Engineer: The target is a DNA-binding transcriptional regulator from Gammaproteobacteria: MWSDYSLEVVDAVARNGSFTGAAQELHRVPSAVSYTVRQLEEWLAVPLFERRHRDVVLTPAGAWFLKEGRSVIKKMQITREQCQQIANGWRGHLSIAVDNICETRTHTADDRGFLSPFLGR

The starting nanobody, numbered sequentially rather than by an antibody scheme, is: QWQLVESGGGLVQAGGSLRLSCTASGFTVESYPTGWYRQTAGNEREWVAFIIDDDGIYYADSVKGRFTISRDNAKNTVYLQMNSLKPEDTAVYYCATVNFSGRPGISWGQGTPVTVSS

Co-folded model of the target and the binder:
Amino acid sequence: MWSDYSLEVVDAVARNGSFTGAAQELHRVPSAVSYTVRQLEEWLAVPLFERRHRDVVLTPAGAWFLKEGRSVIKKMQITREQCQQIANGWRGHLSIAVDNICETRTHTADDRGFLSPFLGR
Amino acid sequence: QWQLVESGGGLVQAGGSLRLSCTASGFTVESYPTGWYRQTAGNEREWVAFIIDDDGIYYADSVKGRFTISRDNAKNTVYLQMNSLKPEDTAVYYCATVNFSGRPGISWGQGTPVTVSS
Repeated sequence: MWSDYSLEVVDAVARNGSFTGAAQELHRVPSAVSYTVRQLEEWLAVPLFERRHRDVVLTPAGAWFLKEGRSVIKKMQITREQCQQIANGWRGHLSIAVDNICETRTHTADDRGFLSPFLGR
Repeated sequence: QWQLVESGGGLVQAGGSLRLSCTASGFTVESYPTGWYRQTAGNEREWVAFIIDDDGIYYADSVKGRFTISRDNAKNTVYLQMNSLKPEDTAVYYCATVNFSGRPGISWGQGTPVTVSS
């Protein structure tokens, strides 16, 4: 199954016009980049790239994969943020805890790095 | 029905500029990867540039730094600004989109010829 790394590899190959250039950008060996693309093309059962005389370019399927793949990754990120927001609402606010049981810090201004990314404005 | 209409081609001196336009109907350029291919006599169409989304813009090596693709979603139009034109840029330029409406994979405009004289 493909991942956010698979998308990063396809994007890098498309931007660099070569597997070697993509490998340099990603700090990987060219064979690792080629392997990732091949595994993805096998899973999709279609090529994502066309090799040309002096460069490598996206096929129509490759362009579509990038379009839809970016949307999938964005949805994953949104879901993560929403889960964090829901969990932080569940904990309640430190002011409630301070009123009832504790001195202010654990929860408080404590601002102990337990605040969610949303709250870390 | 899905249509792509190119305009803006013509004759220009080497070193000059042209701006091509491609207006889409039947679909939105925001929703489908859209861009440009070109074809010289006796050759297959070659990929030039595509816009997939605001961060997904891709160019052939031969045009990087000289051509700029952009889109106007309100006008449903994709542009190709071609600067520092060379005689080897002479071709018929085709707007193309990746879609599911007809032949699987890609739909084409009618083409707009560009001639760059030396």

Analyst: All structures and binding effects here are computed predictions, not experimental measurements.

Engineer: The first trial is S31→G in the binder's CDR1, where serine grazes target W64 and K67. What happens?

Analyst: Predicted binding is weaker, so the start remains the parent sequence. The variant cannot be placed reliably on the target. Glycine may make the loop too flexible.

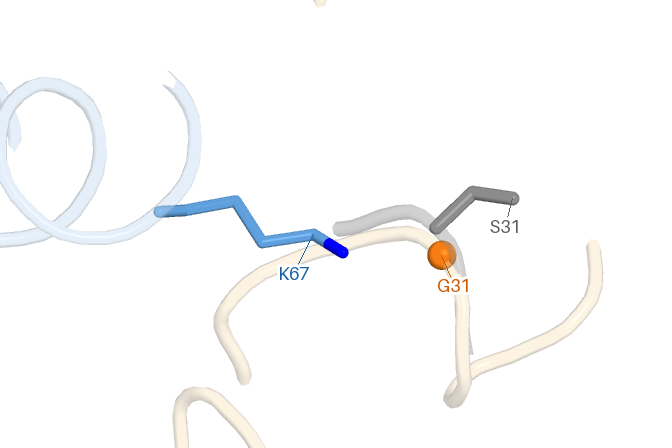
S31→G near target K67, with the old side chain gray, the new one orange and target residues blue. Here and below, any dashes link polar atoms that lie close in one sampled model; the discussion ignores those that don't recur across predictions.

Engineer: What about G56→V with V98→T? Binder G56 in CDR2 brushes target R70, and V98 in CDR3 rests against target P60 and W64.

Analyst: The pair is inferior by the score, and its contacts are uncertain. Threonine may bring a hydroxyl into a nonpolar contact, or valine may strain a turn suited to glycine.

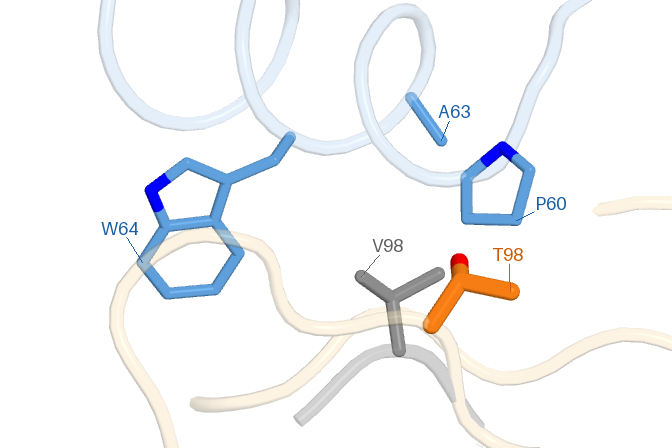
V98→T, overlaid on the parent sequence's pose, with target P60, A63 and W64.

Engineer: And I52→M with G56→R? Binder I52 in CDR2 lies against target A63, L66 and K67, with G56 at the edge of target R70.

Analyst: Together they are expected to hurt. No dependable pose emerges. Flexible methionine might fit the helix less snugly, and arginine might repel target R70, but the effects cannot be separated.

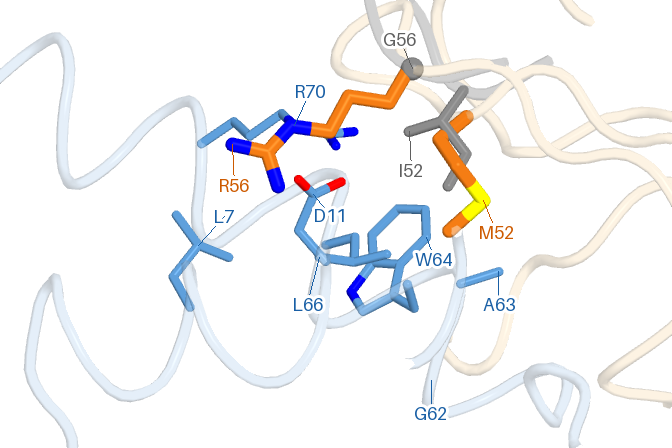
I52→M and G56→R, overlaid on the parent sequence's pose, with target residues including A63, L66 and R70.

Engineer: V98→W enlarges the binder side chain that meets target P60 and W64. How does it fare?

Analyst: It gives weaker predicted binding, with no trustworthy placement. Tryptophan keeps the position hydrophobic but is probably too bulky for the space valine fills.

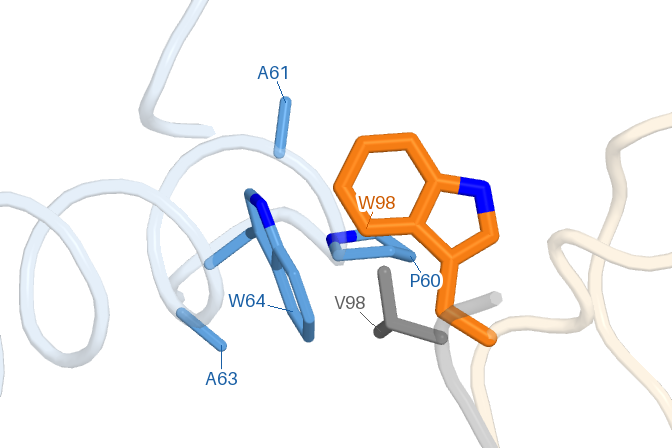
V98→W with target P60, A61, A63 and W64.

Engineer: What does I52→T do at the contact with target A63, L66 and K67?

Analyst: This edit is expected to hurt. Its new contacts are unresolved. Threonine is branched like isoleucine but shorter and polar, so it likely covers this nonpolar patch less well.

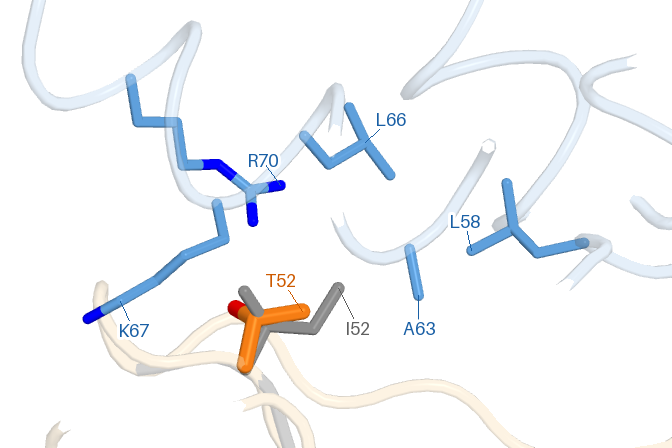
I52→T, overlaid on the parent sequence's pose, with target residues including A63, L66 and K67.

Engineer: Next come F100→V and G105→L in CDR3. Binder F100 leans on target W64, while G105 has no consistent partner.

Analyst: The variant is inferior by the score and has no clear binding pose. Valine may cover less of target W64, or leucine may restrict a backbone that needs glycine's freedom.

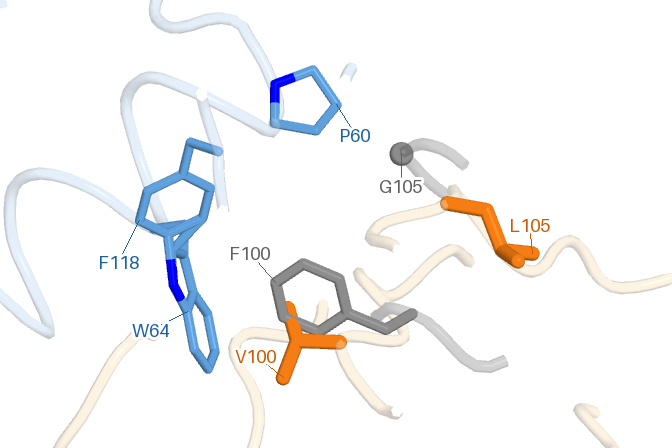
F100→V and G105→L with target P60, W64 and F118.

Engineer: How about Y58→E in CDR2? The tyrosine hydrogen-bonds to target D11 and R70 and nestles against target A14, R15 and L66.

Analyst: Predicted binding is weaker, and glutamate's contacts cannot be assigned. It presumably loses the ring's packing while bringing negative charge near target D11.

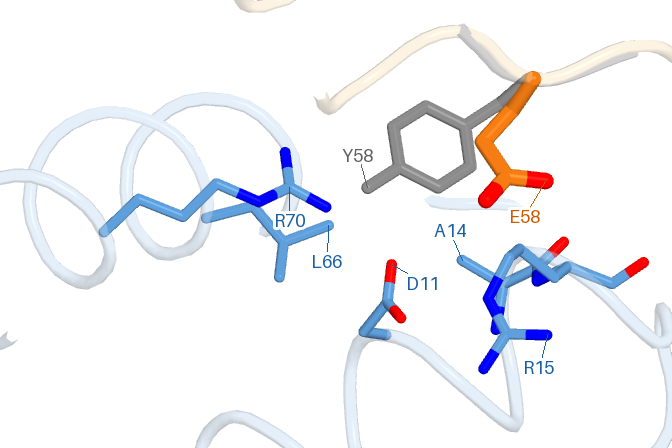
Y58→E, overlaid on the parent sequence's pose, with target D11, A14, R15, L66 and R70.

Engineer: Suppose S31→E accompanies I52→T. The serine skims target W64 and K67, and the isoleucine meets target A63, L66 and K67.

Analyst: That combination is expected to hurt, and its pose is uncertain. I52→T is unfavorable alone and could account for this, so we learn little about the glutamate.

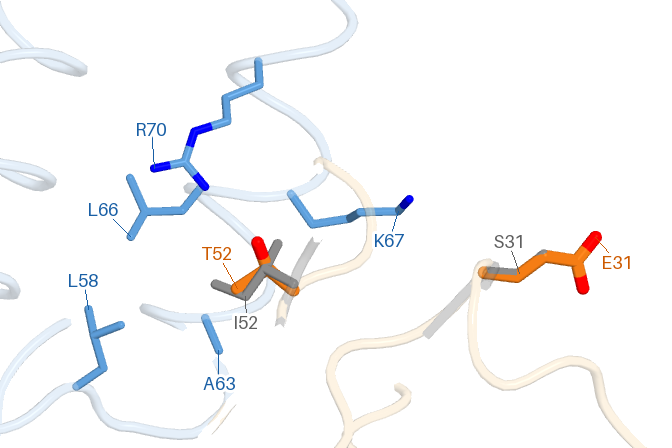
S31→E and I52→T, overlaid on the parent sequence's pose, with target residues including A63, L66 and K67.

Engineer: What about G105→I alone, where the binder has no lasting contact with the target?

Analyst: By the score it is inferior, so the start is still the parent sequence. There is no reliable pose, and contacts do not explain the loss. Both bulky replacements tried here might distort CDR3.

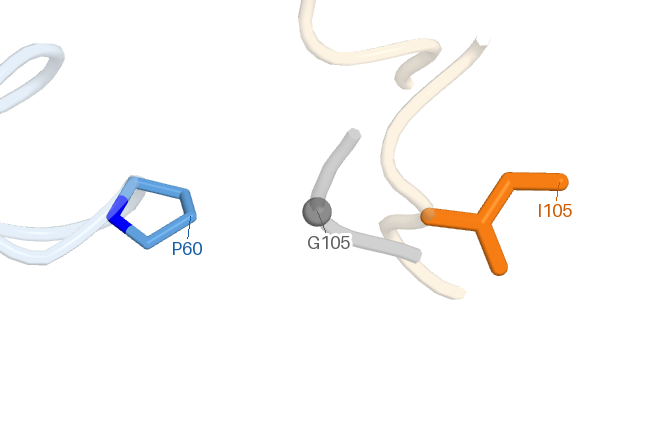
G105→I, overlaid on the parent sequence's pose, with target P60.

Engineer: Now take E30→Y with S31→D in CDR1. Binder E30 makes a backbone hydrogen bond to target K67, and S31 lightly contacts target W64 and K67.

Analyst: Predicted binding is stronger, and both edits enter the parent sequence. Y30 keeps the backbone bond, and D31 just reaches target K67. Elsewhere, binder D53 gains a salt bridge to that lysine, while binder E46 loses one to target R52. Moving the negative charge along the loop may suit the lysine, though this trial cannot credit either edit alone.

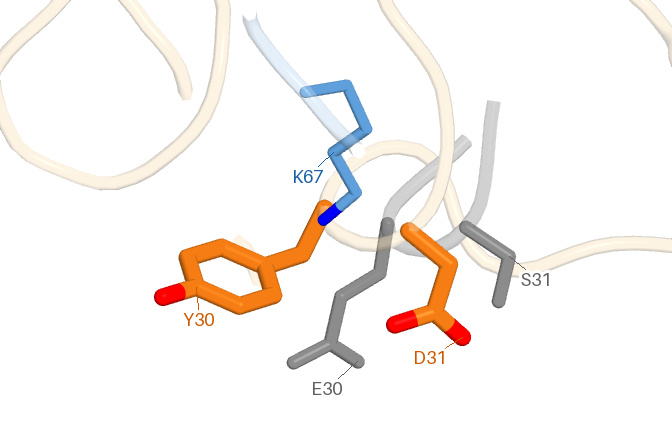
E30→Y and S31→D with target K67.

Engineer: I57→T changes a CDR2 residue in glancing contact with target R15. What follows?

Analyst: It is superior by the score and is carried forward. T57 touches target R15 just as lightly, while binder D53 gains a salt bridge to target R70. A small polar residue may suit this rim position or let the loop settle differently.

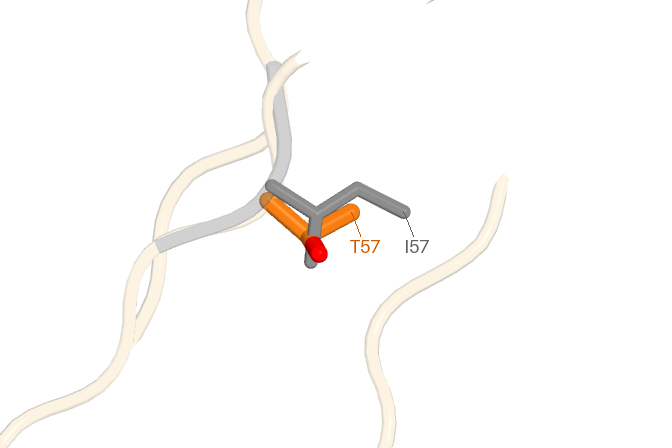
I57→T, with no target residue close enough to be drawn.

Engineer: What if D31→S restores serine where the binder's aspartate grazes target K67?

Analyst: Predicted binding is far weaker, without a dependable pose, so D31 stays. This isolates the aspartate and shows that it matters in this parent sequence despite its marginal contact. Attraction to target K67 is a plausible reason, since charges interact without tight packing.

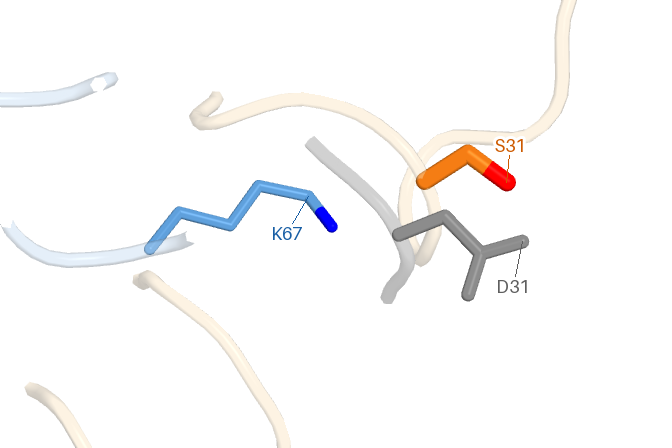
D31→S with target K67.

Engineer: And D31→E with Y58→N? Binder D31 borders target K67, while Y58 bonds to target D11 and R70 and covers target A14, R15 and L66.

Analyst: These edits are expected to hurt greatly. The new contacts are unknown. Asparagine probably lacks tyrosine's reach and surface, although the longer glutamate could also misplace its charge.

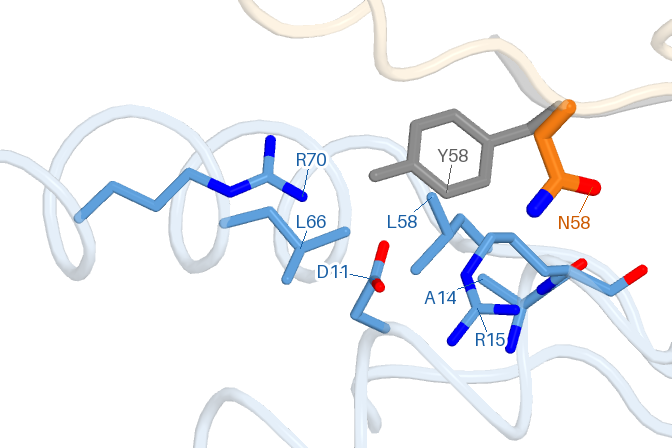
Y58→N, overlaid on the parent sequence's pose, with target residues including D11, R15, L66 and R70.

Engineer: D53→P replaces a CDR2 residue that now lies against target R70 and forms a salt bridge with it. How does that compare?

Analyst: It is far inferior by the score, with no credible placement. Proline cannot form the salt bridge, and its constrained backbone may also bend the loop unfavorably.

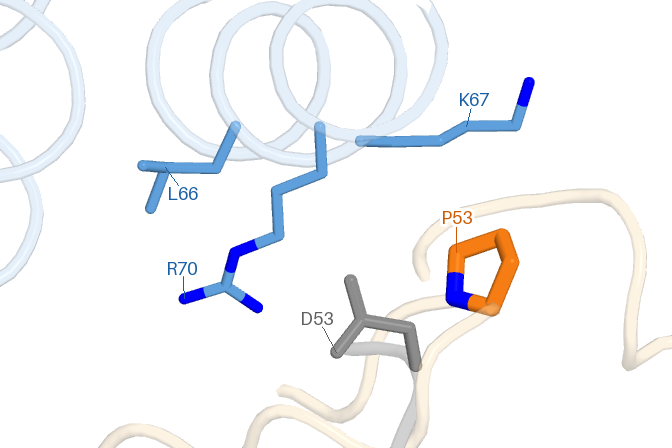
D53→P with target L66, K67 and R70.

Engineer: Consider P33→V with Y58→R. Binder P33 in CDR1 sits against target A63, W64 and K67, and Y58 links target D11 and R70 while packing beside them.

Analyst: The pair makes predicted binding much weaker and leaves the pose unresolved. Arginine may be repelled by target R15 and R70, and losing proline may loosen CDR1. Neither edit can be blamed separately.

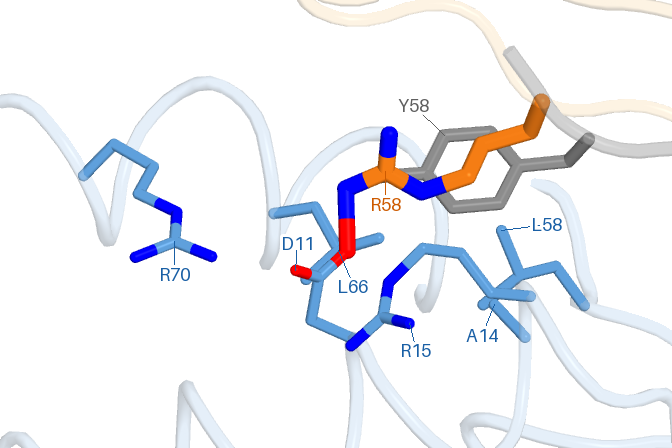
Y58→R with target residues including D11, R15, L66 and R70.

Engineer: What does F100→P do in CDR3, where the phenylalanine rests on target W64?

Analyst: It is expected to help and joins the parent sequence. P100 still lies against target W64. Proline rings often stack well on tryptophan, and proline may also steady the loop. Valine offers neither feature in the same way, though its trial also includes G105→L.

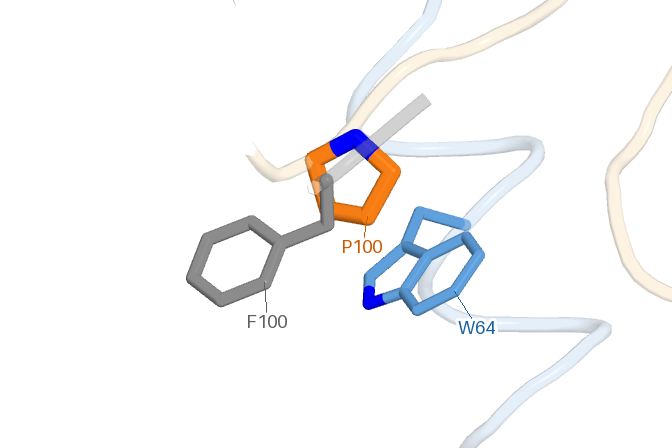
F100→P with target W64.

Engineer: Which design is best overall?

Analyst: The one carrying E30→Y, S31→D, I57→T and F100→P is far superior to the start by the score, with moderate confidence in its predicted interface. Its sequence is: QWQLVESGGGLVQAGGSLRLSCTASGFTVYDYPTGWYRQTAGNEREWVAFIIDDDGTYYADSVKGRFTISRDNAKNTVYLQMNSLKPEDTAVYYCATVNPSGRPGISWGQGTPVTVSS

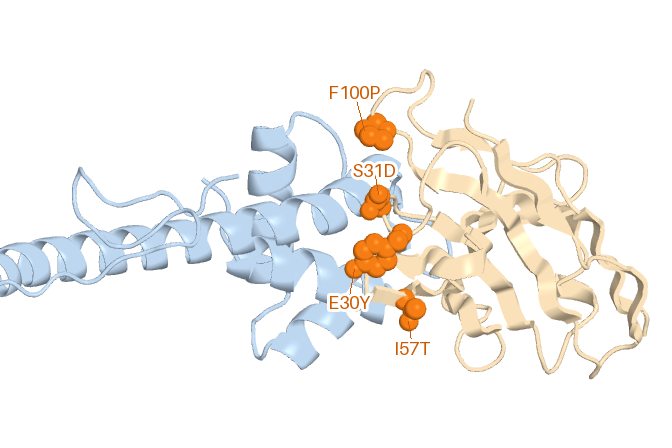
The whole final complex, with the target pale blue, the binder pale orange and side chains that differ from the start as orange spheres.

Engineer: What does this target want from a binder?

Analyst: The predictions favor closely fitting nonpolar side chains along the target helix bearing P60, A63, W64, L66 and K67. Binder Y32, P33, I52, V98 and P100 supply that packing. Binder Y58 adds both a ring and hydrogen bonds to target D11 and R70, and every variant replacing it fares worse.

They also favor aspartates at binder positions 31 and 53, near target K67 and R70, with D53 pairing with K67 in the final model. Threonine is preferred to isoleucine at 57, while Y30's own contribution remains unclear.

In the framework, binder E46 again bridges to target R52, W47 contacts target R52 and V57, and K64 bonds to the backbone of target R15. Binder D61 contacts target D55 despite their like charges. No trial tests these positions.

The predictions argue against a small polar residue at binder position 52, great bulk at 98, a large side chain at 105, and giving up the tyrosine at 58 or either aspartate.